# Side-chain changes in a nanobody against a CENP-V/GFA domain protein

The target was a CENP-V/GFA domain-containing protein from leotiomyceta, possibly just one domain of it: MSQKPSSPPTTVTGSCLCQAVKYTVSGSPRGTVLCHCSNCQKTTGSAFANNLRVLKSKLTILSGEDKIKCHKDSNTKSGIELSRYFCGDCGSPVYLTNPEFQGLVVLYTGCIDTDAKHERPRGEMFGENTRKWFAGVEGASKL

The starting nanobody (VHH): QVQLQESGGGLVQPGGSLRLSCAASGTDDYTDPDGWYRQAPGKERELVASIIWFIRTKYAESVEGRFTISRDNVKNTLYLQMNSLKPEDTAMYYCRDGLSKSWGQGTQVTVSS

The predicted pose of the binder on its target:
């Protein structure tokens, strides 16, 4: 009797605070980067955003797509307009798109429910805006 | 293991053009090629061009105006368009992913009459 191959799926799952928006990402995500820009600080209500890039084709919205609202953020340090998506019911920032990252979406890791939320960031952007009490992530590249 | 594969090198006459490609293979979520480097025999490897998150591009002074770095994010492929090639551009060209600190195996560019 042949044994079926069995490997754990490398599936990331996430949800907003109110659980109306739920998603999965299949495959191997492309690592995380902290962003210290003021817009990311305001969007997340935190010292930084931790960002996970994934292929758009690998992202599946399981529920609550009709609850997702978009804010077009045209006043960015890069001069590039970003589309920032959030749950319209609870305000959780879920993901963003960047026209320079065509075919990609950037997940805010705060909504991730699976072990991928523990992934150590590999890089940090806009380090001049780092909160004075935060030393950065050990080993992360300064971008 | 991270895999970066360069292609598009070759022999070209002075004044000619080549387009290098660097494909990042597979399932490693930390591979994101962002730079081209070159090494001529007997010389140290030097930065040719870099493009980091589409925020900054940087070119070596010797190639500025002749070379253009770009990316295709869906294919996860880094490109280097090399125009007006000179014999001094002869080198092994490597792509790099600065986040993972990974290198490709290189592609040879030879510019000779």
């Amino acid at each position: 009797m042949s044994q079926k191959p069995s490997s754990p799926p490398t599936t990331v799952t996430g949800s907003c605070l109110c659980q109306a928006v739920k998603y999965t990402v299949s495959g191997s995500p492309r690592g995380t980067v902290l962003c210290h820009c003021s817009n990311c600080q305001k969007t997340t209500g935190s010292a930084f955003a931790n960002n996970l890039r994934v292929l758009k084709s690998k992202l599946t919205i399981l529920s609550g797509e009709d609850k997702i609202k978009c804010h077009k953020d045209s006043n960015t340090k890069s001069g590039i307009e970003l589309s920032r998506y959030f749950c319209g019911d609870c305000g959780s920032p879920v993901y963003l798109t960047n026209p320079e990252f065509q075919g990609l979406v950037v997940l805010y890791t705060g909504c991730i429910d699976t072990d991928a939320k523990h992934e150590r960031p590999r890089g940090e952007m806009f380090g001049e805006n780092t909160r004075k009490w935060f030393a950065g992530v050990e080993g992360a590249s300064k971008l | 293991q991270v895999q970066l594969q360069e292609s598009g090198g070759g022999l070209v006459q002075p004044g000619g053009s080549l387009r290098l490609s660097c494909a990042a293979s597979g399932t490693d979520d930390y591979t994101d090629p962002d730079g081209w480097y070159r090494q001529a025999p007997g010389k140290e490897r030097e930065l040719v061009a870099s493009i980091i998150w589409f925020i900054r591009t940087k070119y070596a002074e010797s190639v500025e105006g002749r070379f253009t770095i770009s990316r295709d994010n869906v294919k996860n492929t880094l490109y280097l368009q090399m125009n007006s090639l000179k014999p001094e551009d002869t080198a092994m060209y490597y792509c790099r992913d600065g986040l993972s600190k990974s290198w490709g195996q290189g592609t040879q560019v030879t510019v000779s009459s």

Numbering runs sequentially along each chain, without an antibody scheme. Every structure and outcome here was computed, and none was measured.

In the starting model, the binder's CDR2 lay on a largely hydrophobic site. Its W53 touched target V33, R53, F101 and M125, while its I52, F54 and I55 met target L143, F101 and F126, respectively. From CDR1, D32 formed a salt bridge with target R53, and from CDR3, L99 rested against target R122 and L143. Each mutant was built on the current lead, initially this design.

## I55V and S100R

Predicted binding stayed about the same. The shorter V55 traded target F126 for I80. Binder S100 had no stable partner, and arginine there brought a positive charge near target R122, possibly offsetting a new backbone hydrogen bond from binder G98 to target S141. Neither change was kept.

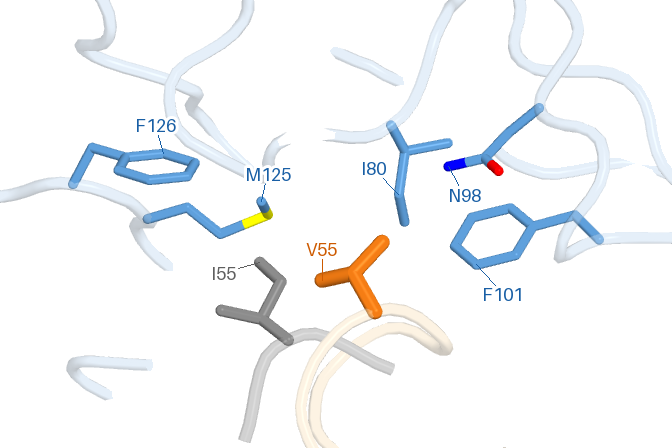
I55V near target I80, F101 and F126, with the old side chain gray, the new one orange and target residues blue. The close-ups each come from a single predicted structure, whose polar contacts are dashed; only those that persist from model to model count as bonds in the text.

## D32P and I55H

This pair was computed to be unfavorable and was dropped. Proline removed the charge that paired with target R53, and histidine put a more polar group where isoleucine had met target F126. The mutant could not be placed reliably, so either explanation remains tentative.

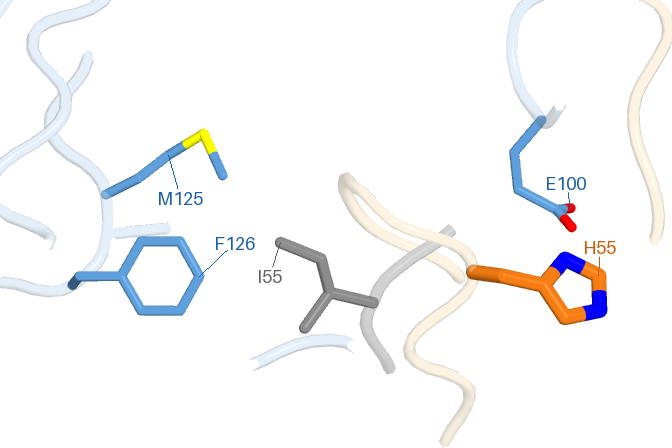
I55H with target E100, M125 and F126.

## W53D and F54N

The mutant was predicted to bind worse and was discarded. Two aromatics that had touched target F101 became small polar residues. Lost hydrophobic burial was a plausible cause, though no trustworthy binding geometry emerged to support it.

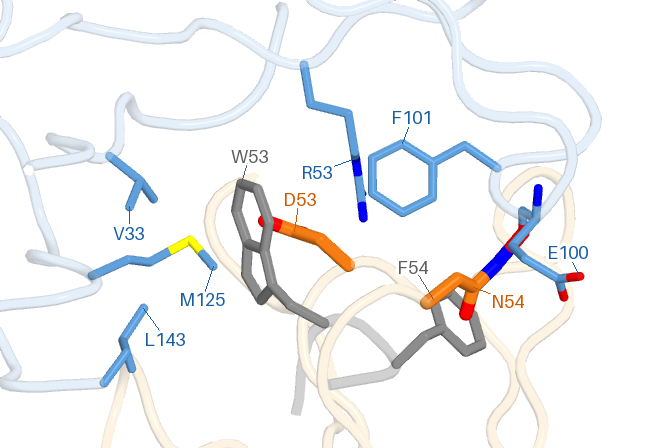
W53D and F54N among target V33, R53, F101 and M125.

## D29E and L99I

These changes were computed to be roughly neutral, and the current lead stood. The longer E29 settled against target S28, which aspartate had only grazed. Binder I99, branching closer to the backbone than leucine, kept target R122 but lost L143.

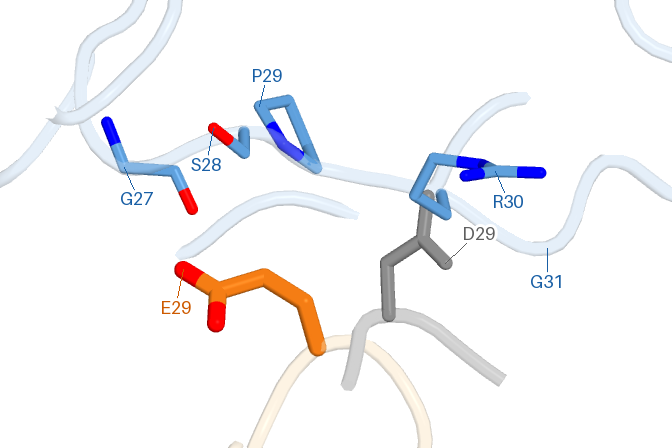
D29E beside target residues G27 through G31.

## T27N and I55T

Predicted stability hardly moved, so neither change went forward. Binder position 27 had no lasting contact with either side chain. The smaller, polar T55 left target F126 and only brushed S78 and I80. New contacts elsewhere, including binder F54 with target M125, may have compensated.

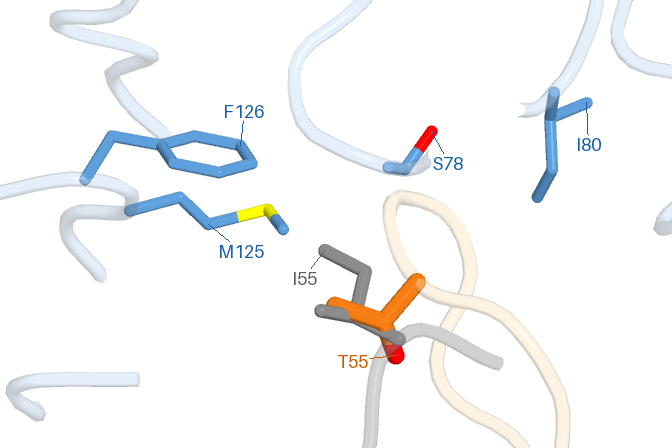
I55T with target S78, I80, M125 and F126.

## Y30F and L99N

This mutant was predicted to bind about as well as the current lead and was set aside. Without its hydroxyl, the binder's ring at 30 left target G31 and R122 and skimmed S28 and R30. Binder N99 kept target R122 but not L143. A new salt bridge from binder D32 to target R122 perhaps balanced those losses.

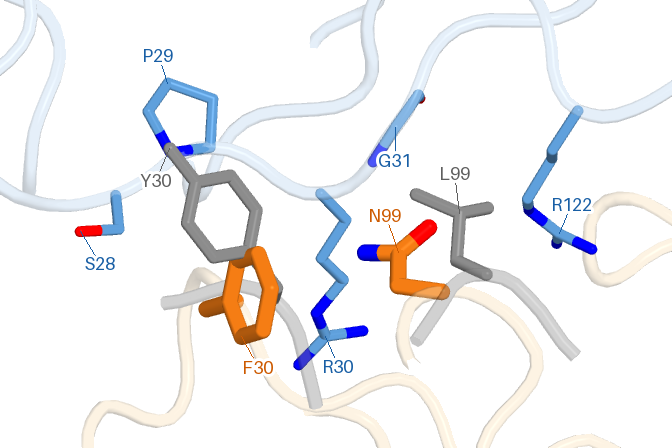
Y30F and L99N near target S28, R30 and R122, with the old binder overlaid on the new pose.

## F54L and I55V

The computed effect was negligible, and the starting design remained the current lead. Binder L54 met target M125 instead of F101, while binder V55 gave up target F126 for glancing contact with E100 and F101. Smaller hydrophobic residues appeared tolerable here.

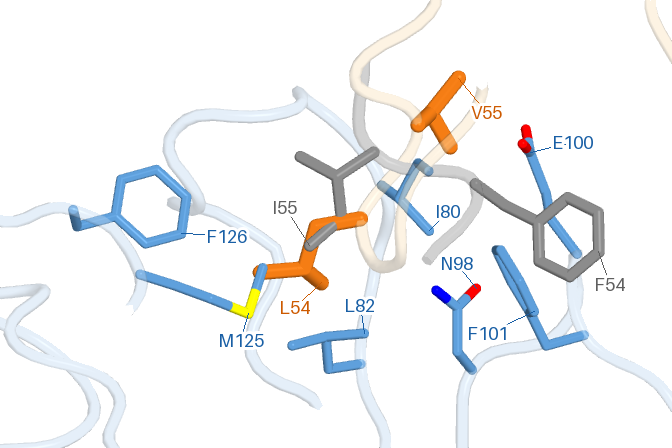
F54L and I55V near target F101, M125 and F126, with the old binder superimposed on the new pose.

## W53F and G98R

Together these were predicted to stabilize the complex, and the mutant became the current lead. The smaller ring at 53 kept target R53 and F101 but exchanged V33 and M125 for L96, N98 and V106, suggesting a better fit against the hydrophobic strand residues. Binder F54 also moved, from target F101 onto L82 and L96.

In CDR3, where glycine had only grazed target S141, R98 made a backbone hydrogen bond to it and lay against target L143. Either change could have supplied the gain.

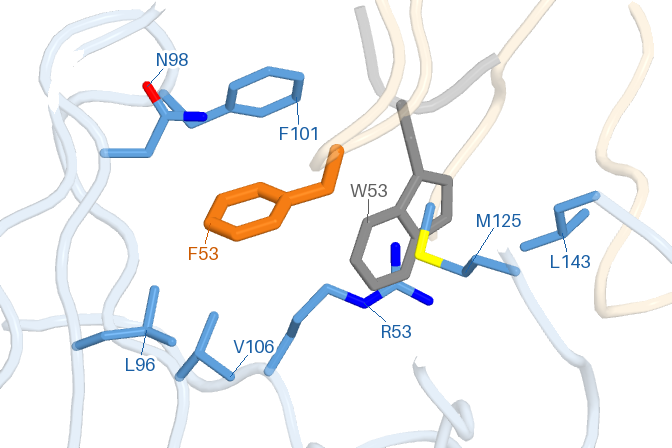
W53F among target R53, L96, N98, F101 and V106.

## Y30A and F54L

Predicted binding was essentially unchanged, and the pair was not retained. Binder Y30 touched the target only lightly in this lead, so alanine presumably cost little. Binder L54 held target L82 and M125 while giving up N51, L96 and F126.

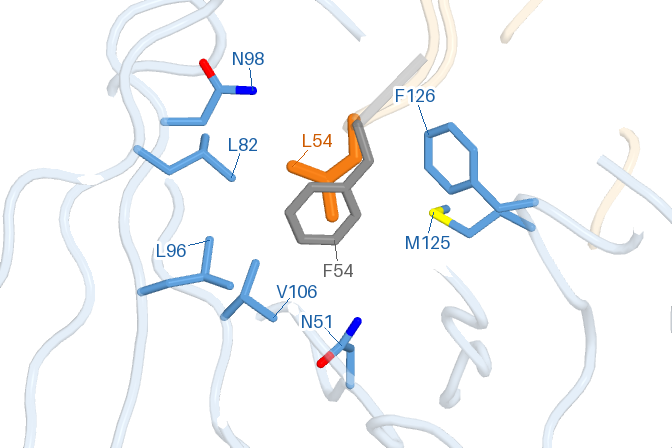
F54L with target N51, L82, L96, M125 and F126.

## Y30L and R56E

The combination was predicted to destabilize the complex and was rejected. Binder position 30 remained marginal. Binder R56 had hydrogen-bonded to the backbone of target S78, whereas glutamate, whose side chain cannot donate that bond, found no steady partner. Binder F53 also slipped off target L96, N98 and F101, which may have contributed.

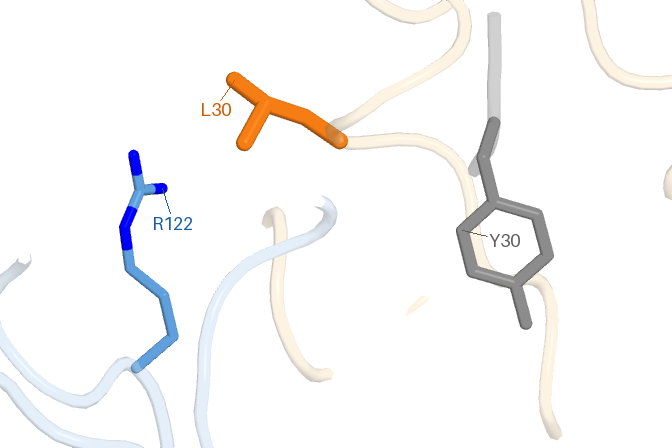
Y30L near target R122, with the old binder laid over the new pose.

## I52F and F54L

This mutant was predicted to bind better and took over as the current lead. Isoleucine at 52 had scarcely reached the target, but the larger phenylalanine pressed against target V33, R53, M125 and L143. Binder L54 again kept only target L82 and M125. Since F54L had appeared in two neutral pairs, better filling by F52 was the likelier cause, although I52F was never tried alone.

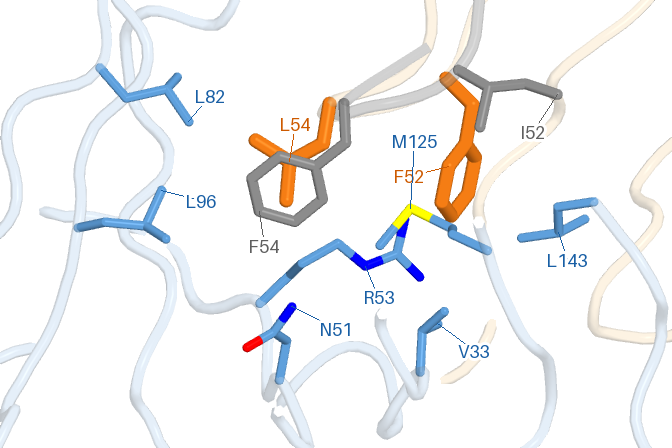
I52F and F54L among target V33, R53, L82, M125 and L143.

## I55F and R98W

These changes were computed to be unfavorable and were left behind. Binder F55 kept target M125 and F126 but lost L143. Binder W98 met target V33 and R122, abandoning L143 and the hydrogen bond to S141. The whole binder shifted, suggesting that the added bulk did not fit the previous arrangement.

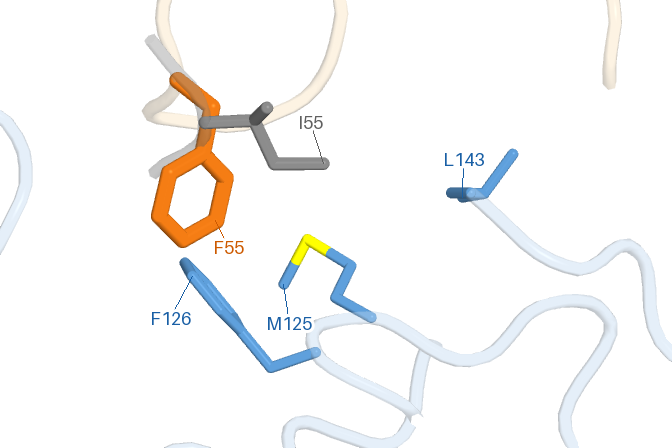
I55F beside target M125, F126 and L143.

## P33I and S100I

The pair was computed to be favorable, and both changes joined the current lead. Direct contacts did not explain why: position 33 had no steady partner before or after, and I100 only brushed target R122, where serine had made no lasting contact.

Elsewhere, binder D28 gained a backbone hydrogen bond to target K58, and binder Y30 settled on target L55 and L104, while binder F52 and F53 left target R53. Replacing proline may have let CDR1 rearrange, but the two changes were not separated.

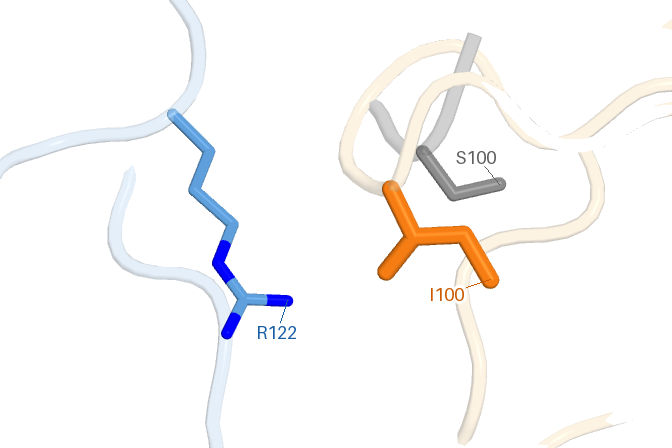
S100I near target R122.

## D29Y and F53L

This mutant was predicted to bind far worse and was discarded. Tyrosine stayed against target S28 and P29 but lost aspartate's salt bridge to target K58 and its hydrogen bond to the S28 backbone. Binder L53 kept target F101 but left L96, N98, L104 and V106 for V33, R53 and M125. Either loss could have been costly.

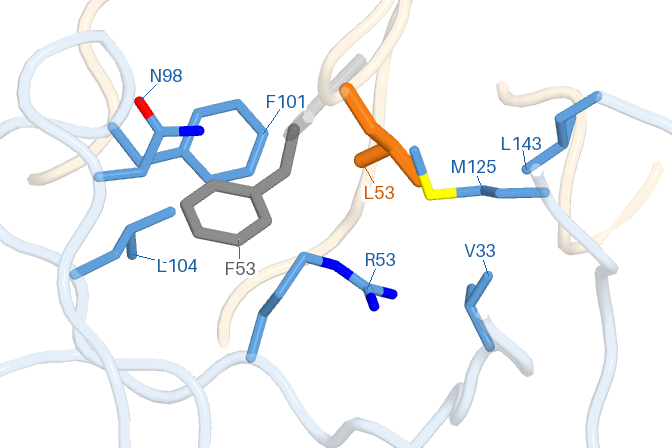
F53L among target V33, R53, F101, L104 and M125.

## D28L and F53H

These changes were predicted to destabilize the complex severely, so the current lead stayed. Binder L28 lay against target R30, without the backbone bond to K58. Binder H53 retained target F101 and V106 and met R53, but lost L96, N98 and L104. A polar ring probably suited that greasy patch poorly, though CDR1 loosened too, with D29 losing its packing against target S28 and P29.

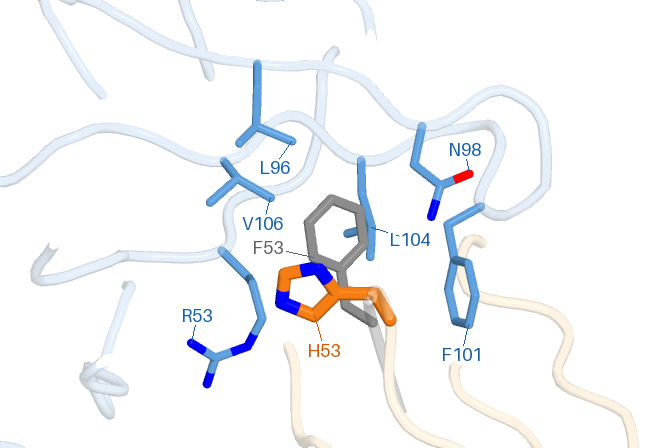
F53H with target R53, L96, F101, L104 and V106.

## The final design and what the target wants

The best design carried P33I, I52F, W53F, F54L, G98R and S100I: QVQLQESGGGLVQPGGSLRLSCAASGTDDYTDIDGWYRQAPGKERELVASIFFLIRTKYAESVEGRFTISRDNVKNTLYLQMNSLKPEDTAMYYCRDRLIKSWGQGTQVTVSS

It was predicted to bind far better than the start, with a confidently modelled interface.

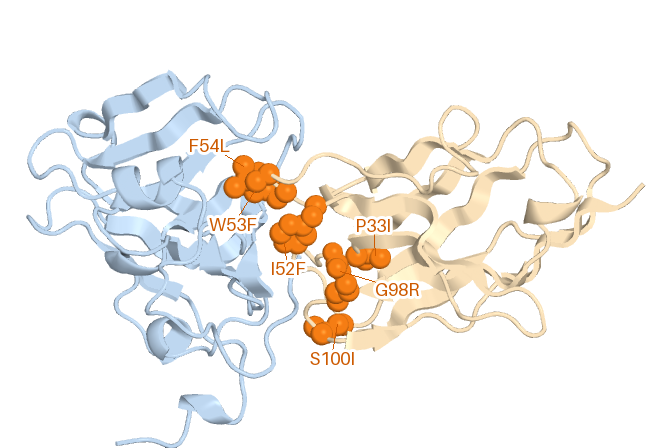
The final complex, with the target pale blue, the binder pale orange and side chains that differ from the start as orange spheres.

The predictions favor a hydrophobic CDR2 at the center. That means phenylalanine at 53 against target L96, F101, L104 and V106, and another at 52 against target M125 and L143. Medium aliphatic residues suffice at binder 54 and 55, around target M125.

Around that core, they favor binder aspartates at 29 and 32 to pair with target K58 and R53, plus backbone hydrogen bonds from binder D28 to target K58 and binder R98 to target S141. Binder Y30 and L99 add packing.

They argue against polar residues or leucine at binder 53, removing the CDR1 aspartates, reversing the charge at 56, and adding aromatic bulk at 55 and 98 together. Each of those warnings comes from paired changes, so the blame on any single residue is an inference.